# Fitting an antibody to the tRNA-binding domain of a methionine–tRNA ligase

How does an antibody grip a surface where acids, bases and hydrophobic side chains lie side by side? A charge that attracts one neighbor may repel the next, and burying any polar group means stripping away its water. Our site poses this problem on the tRNA-binding domain of methionine–tRNA ligase from Xanthomonas axonopodis pv. citri.

Target sequence: DFAKLDLRIGKVLACEFVEGSDKLLRFELDAGELGTRQIFSGIRASYREPETLVGRSVVFIANLAPRKMRFGISEGMILSAGFDGGALALLDADSGAQPGMPVR

Starting antibody Fv: VH: QVQLVQSGAEVKKPGASVKVSCKASGYTGNRYAINWMRQAPGQGLEWMGWINTYDGKTTYADKFQGRVTFTLDTSISTAYMELSRLRSDDTAVYYCARSRPTEKYFKYWGQGTLVTVSS VL: DVVMTQSPLSLPVTLGQPASISCRSSQSVEYSKDIDLLHWYLQKPGQSPQLLIYLDDERASGVPDRFSGSGSGTDFTLKISRVEAEDVGVYYCMQSLQLPRTFGQGTKLEIK

Numbering runs sequentially along each chain, and antibody residues are labelled heavy or light. Every structure and outcome here is computed, and none has been confirmed by experiment. Each mutant is made from the best design so far and compared with it.

## The light chain and the target's 66–73 segment

Problem: Can heavy R100N + light Y54F + light L55T be regarded as beneficial for engaging the target?

Solution: No, the combination is predicted to be inconsequential, and the start stands. Heavy N100 loses the salt bridge to target E16, light F54 lacks the hydroxyl that bonds to the target R70 backbone, and light T55 gives up packing on target K68, G72 and I73. New contacts, including a hydrogen bond from heavy E103 to target Q38, may compensate.

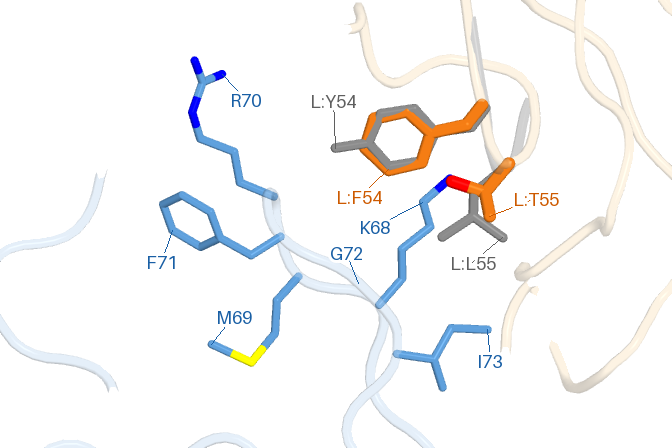
Light L55T and Y54F are shown beside target K68 through I73, with old side chains gray, new ones orange and target residues blue. Dashes in these pictures mark polar contacts in a single prediction; the description keeps to bonds found in a majority of the models.

Problem: After light Q98K, does the antibody bind more or less avidly?

Solution: Apparently neither; predicted binding looks unchanged, so glutamine stays. Neither side chain at this CDR-L3 position makes lasting contact with the target.

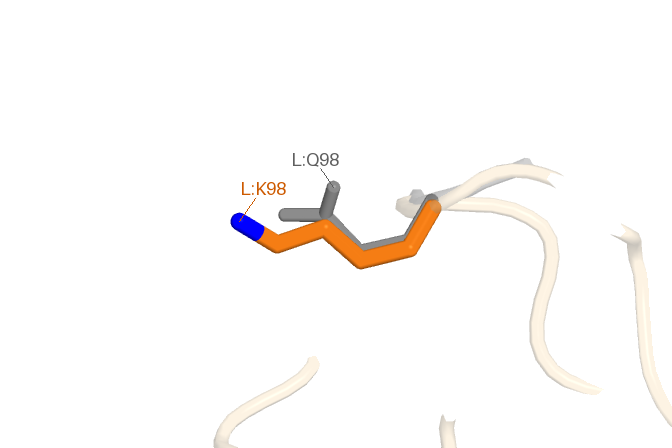
Light Q98K is shown with no target residue near enough to draw.

Problem: How's binding affected by light I35F?

Solution: Negatively, by prediction, so isoleucine stays. Both CDR-L1 side chains lie against target P66, R67, K68 and I73, but light L55 now loses target G72 and light E58 loses target R70. The larger ring may nudge the neighboring loop away.

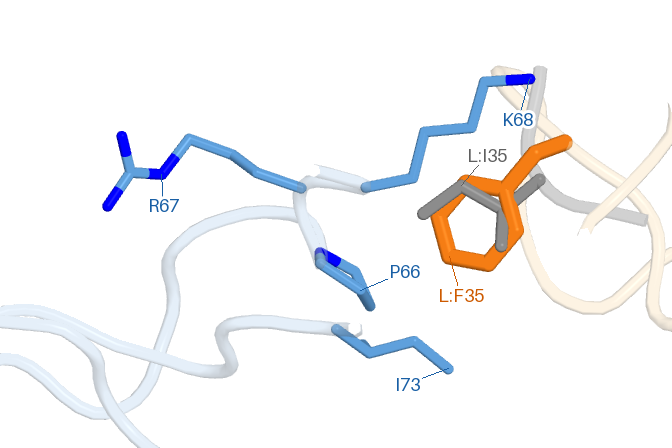
Light I35F is shown against target P66, R67, K68 and I73.

## CDR-H3 and the flanking loops

Problem: Does heavy T102K + light S32A benefit engagement of the target?

Solution: Yes, it is predicted to help slightly, and becomes the best design so far. In CDR-H3, threonine's hydrogen bonds to target R26 and Q38 give way to lysine's bond to the target T36 backbone and a salt bridge with target E75. Light A32 touches target P66 as serine does. Lysine's reach and charge plausibly help, though the two changes are not separated.

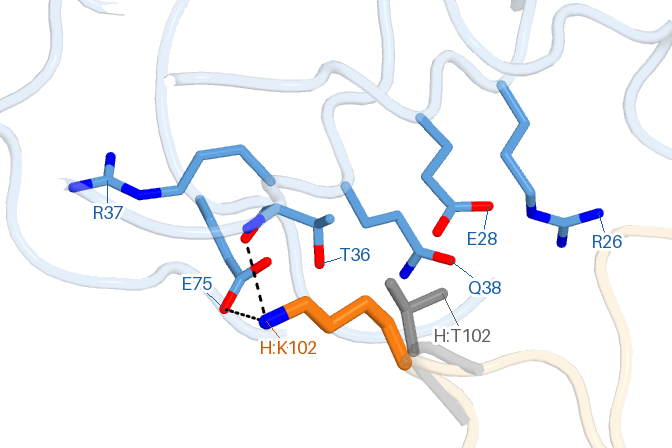
Heavy T102K is shown among target R26, T36, Q38 and E75.

Problem: After heavy K57E + heavy K102R, is the target held more or less avidly?

Solution: Apparently neither in the prediction, and we keep both lysines. Heavy R102 preserves the salt bridge to target E75 but drops the bond to target T36, suggesting that either long base can serve. Heavy 57, in CDR-H2, has no steady partner with either charge.

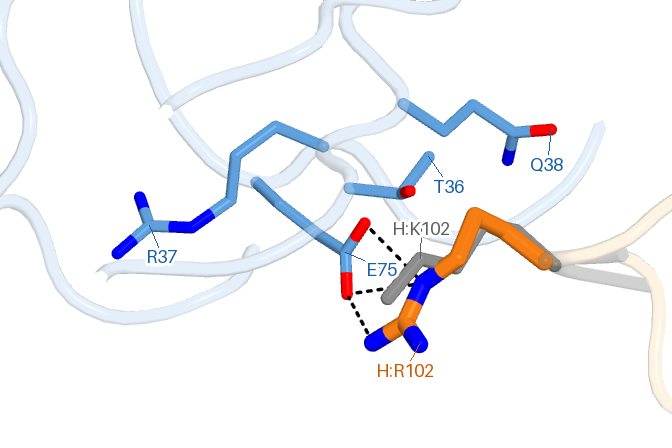
Heavy K102R is shown with target T36, R37, Q38 and E75.

## Around CDR-L2

Problem: How's binding affected by light E58I + light L99K?

Solution: Positively, by a slight predicted margin, and both changes go forward. Light I58, like the glutamate it replaces, rests against target K68 and R70. The acid forms no salt bridge there, so a nonpolar group may better suit those residues' hydrocarbon stems. Light 99 has no steady contact either way, but could contribute indirectly.

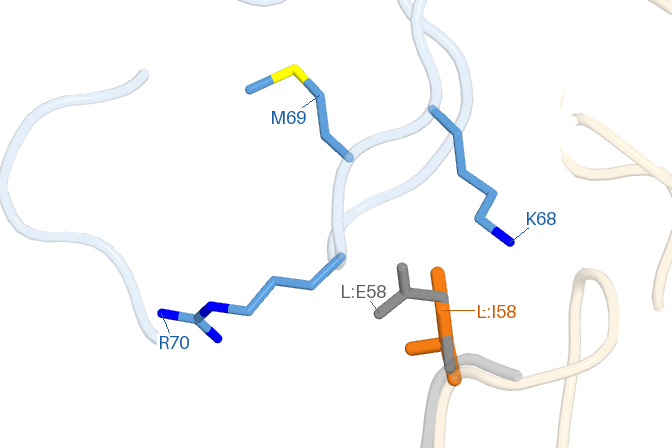
Light E58I is shown beside target K68, M69 and R70.

Problem: Can light Y54I be regarded as beneficial?

Solution: No, its computed effect is inconsequential, and tyrosine stays. This framework position loses its hydrogen bond to the target R70 backbone, while heavy K107 and Y108 pick up target E19. Either the bond matters little or the new contacts offset it.

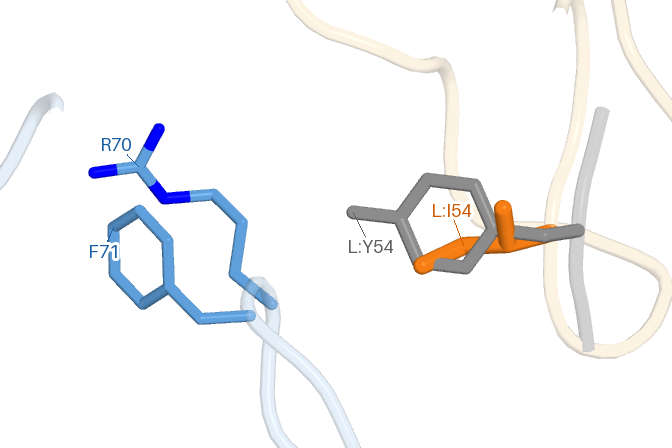
Light Y54I is shown near target R70 and F71.

Problem: After heavy Y105W + light A32Y + light I58Y, does the antibody bind more or less avidly?

Solution: Slightly more avidly, the prediction suggests, making this the best design so far. Heavy W105 settles against target G72, which tyrosine only grazes. Light Y32 covers target A65 as well as P66. Light Y58 adds packing on target M69 and a hydrogen bond to the target K68 backbone. Broader aromatic coverage may outweigh the packing that light I35 and L55 give up.

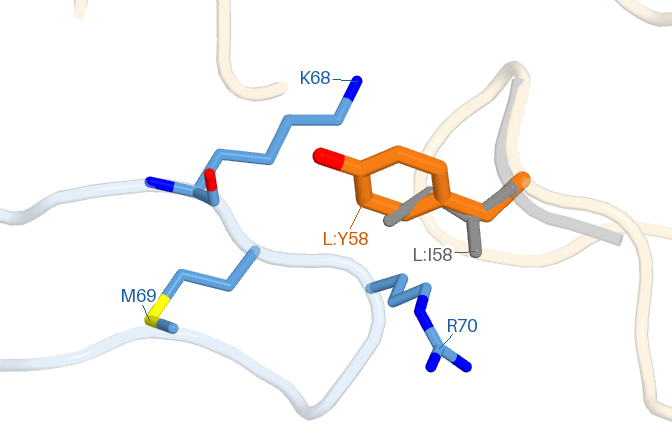
Light I58Y is shown against target K68, M69 and R70.

Problem: How's binding affected by heavy Y27E + heavy R100N + light Y58A?

Solution: Negatively, with a large predicted loss, and the mutant is dropped. Target E16 loses both its hydrogen bond from heavy Y27 and its salt bridge with heavy R100. Light A58 is too short to keep tyrosine's contacts and merely brushes target R70. Heavy R100N is tolerated in our first mutant, so suspicion falls on the other changes or on the combination.

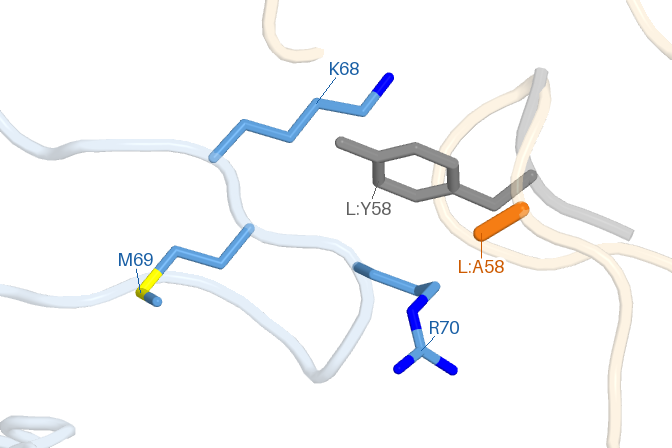
Light Y58A is shown facing target K68, M69 and R70.

## Across the heavy and light contact surfaces

Problem: Is heavy K102L + light Y32S + light Y58E beneficial for engagement?

Solution: No, it is predicted to be detrimental, and is set aside. Heavy L102 still packs, but its side chain cannot pair with target E75 or bond to target T36. Light S32 loses target A65, and light E58 loses target M69 and the bond to target K68. Placing an acid near two bases apparently does not repay these losses.

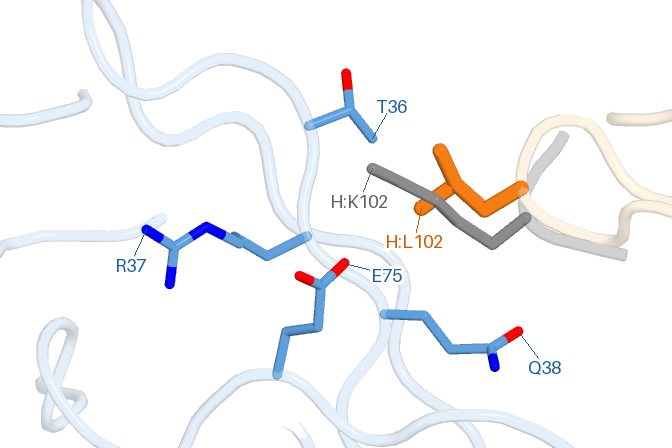
Heavy K102L is shown with target T36, R37, Q38 and E75.

Problem: After light Y32A + light Y58I, is binding more or less avid?

Solution: Slightly less avid, as modelled, so both tyrosines stay. Their packing on target A65 and M69 disappears, along with the bond from light 58 to target K68. Because heavy W105 remains, the comparison supports a modest contribution from the tyrosine pair, without dividing it between them.

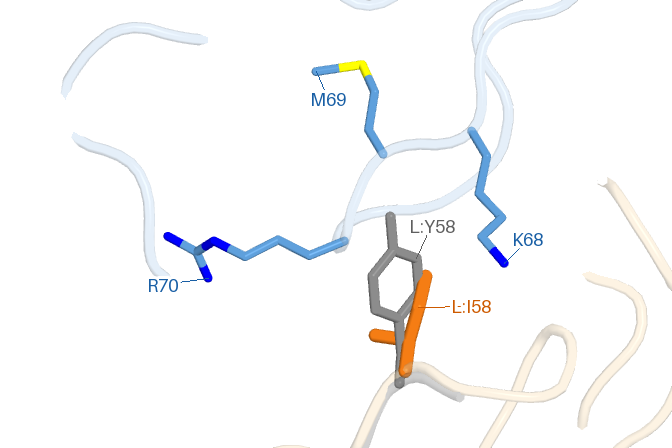
Light Y58I is shown beside target K68, M69 and R70.

Problem: How's binding affected by heavy Y108R + light D34Y + light L55E?

Solution: Very negatively, by prediction, and none is kept. Light E55 retains its backbone hydrogen bond to target K68 but loses leucine's packing on target K68 and I73. The other two positions make little or no contact, before or after. Threonine at light 55 also sheds that packing in a tolerated mutant, so the trouble may be a charge beside hydrophobic target I73, or indirect effects of the other changes.

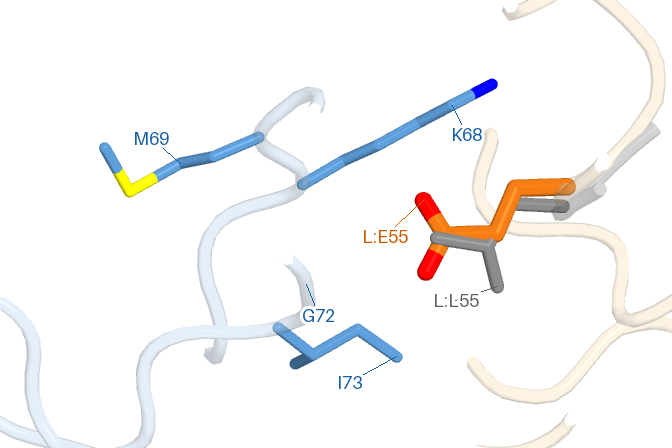
Light L55E is shown among target K68, M69, G72 and I73.

Problem: Can light Y58I + light S96M be counted as beneficial?

Solution: No, it is computed to be detrimental, and is dropped. Light 58 again loses target M69 and its bond to target K68. Light 96 has no steady target contact, yet the penalty exceeds that of the earlier mutant containing light Y58I. Methionine's bulk may disturb nearby loops, since light Y31 also slips off target P66.

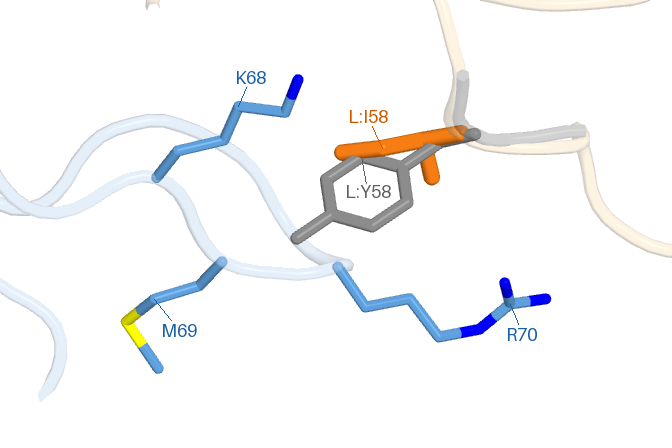
Light Y58I is shown with target K68, M69 and R70.

Problem: After heavy K102R + light Y32K + light Y54D, does the antibody bind more or less avidly?

Solution: Far less avidly, the prediction says, so we keep none. Heavy R102 holds target E75 but loses target T36, and light K32 loses target A65. Light D54 scarcely reaches target R70, while light Y58 loses its bond to target K68. Earlier mutants tolerate heavy R102 and a nonpolar light 54, so the new light-chain charges are the likelier causes.

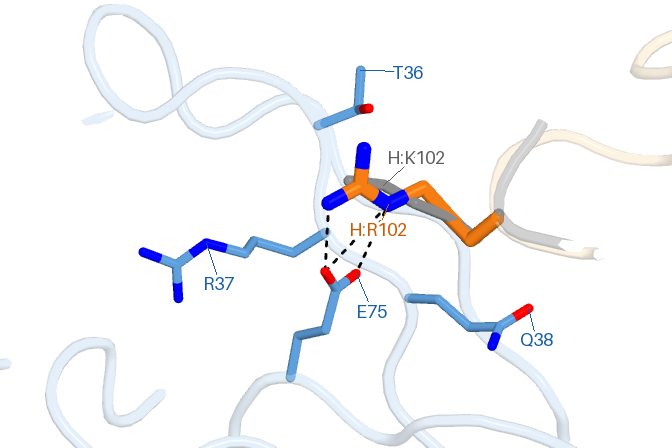
Heavy K102R is shown near target T36, R37, Q38 and E75.

## Along CDR-H3 and over to CDR-L2

Problem: How's binding affected by heavy K104Y?

Solution: Positively, with a clear predicted gain, giving a new best design so far. Lysine has no steady partner here, whereas tyrosine lies against target I73, already touched by light Y31, I35 and L55. The heavy P101 backbone also gains a hydrogen bond to target R26. This single change earns the credit, probably by extending a hydrophobic cluster and seating the loop.

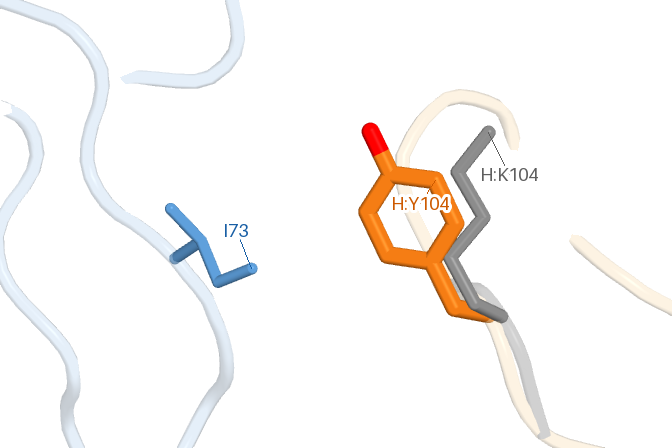
Heavy K104Y is shown beside target I73.

Problem: Does heavy P101G + light D57Q + light Y58K benefit engagement?

Solution: No, it is predicted to be strongly detrimental, and is set aside. Heavy G101 loses the bond to target R26 and most contact with target E28, perhaps because glycine loosens the loop. Light Q57 reduces a salt bridge with target K68 to a hydrogen bond. Light K58 still packs, but loses its bond to target K68 and brings positive charge to a basic patch. Any of these could contribute.

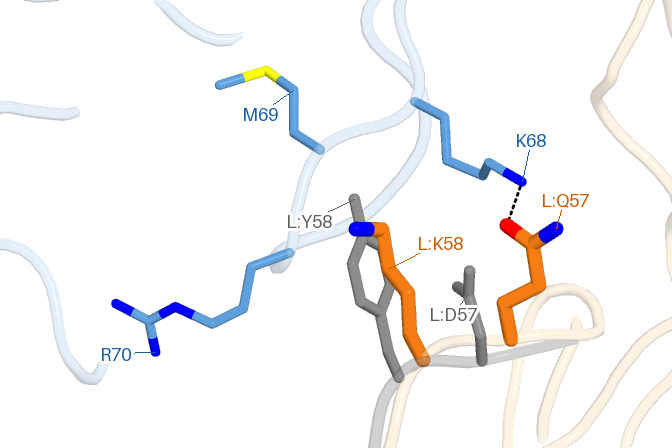
Light Y58K and D57Q are shown with target K68, M69 and R70.

Problem: After heavy R100G + heavy K102L, is the target bound more or less avidly?

Solution: Less avidly, it seems from the prediction, and neither change is kept. The salt bridges to target E16 and E75 both vanish, and heavy P101, between the changed residues, loses target R26 and E28. Lost charge pairing and a more flexible loop are both plausible causes.

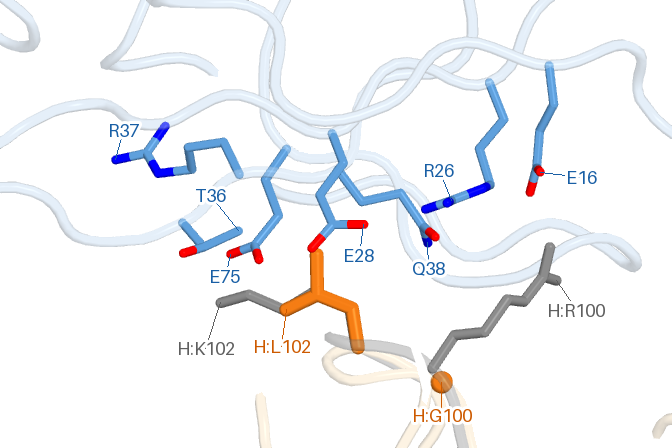
Heavy R100G and K102L are shown among target E16, R26, E28, T36, Q38 and E75.

## The whole interface

The best design overall is the mutant that introduces heavy K104Y, and its predicted binding is far better than the start's. It carries heavy T102K + K104Y + Y105W and light S32Y + E58Y + L99K.

Final sequence: VH: QVQLVQSGAEVKKPGASVKVSCKASGYTGNRYAINWMRQAPGQGLEWMGWINTYDGKTTYADKFQGRVTFTLDTSISTAYMELSRLRSDDTAVYYCARSRPKEYWFKYWGQGTLVTVSS VL: DVVMTQSPLSLPVTLGQPASISCRSSQSVEYYKDIDLLHWYLQKPGQSPQLLIYLDDYRASGVPDRFSGSGSGTDFTLKISRVEAEDVGVYYCMQSLQKPRTFGQGTKLEIK

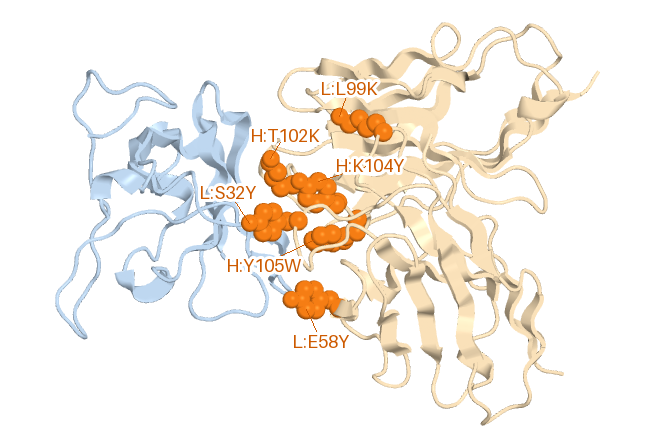
The final complex shows the target in pale blue and the antibody in pale orange, with side chains that differ from the start as orange spheres.

So what does this target want? On the heavy chain, the predictions favor long basic side chains reaching the target's acids: heavy K102 or arginine for target E75 and, less certainly, heavy R100 for target E16. Heavy R31 pairs with target E28, though it is never varied. The favored design also keeps heavy Y27 and P101, and the clearest single gain comes from an aromatic ring at heavy 104 against target I73.

On the light chain, the predictions favor covering the target's 65–73 segment with tyrosines at light 32 and 58 and aliphatic side chains at light 35 and 55, while light D57 supplies an acid for target K68. Light 54 accepts tyrosine or a sizeable nonpolar residue.

They disfavor phenylalanine at light 35. With less certainty, because these changes come in combinations, they also disfavor charges at light 32, 54, 55 and 58, alanine at light 58, methionine at light 96, and glycine at heavy 100 or 101. Even on so charged a surface, they favor placing a charge where it can form a salt bridge, and close packing around it.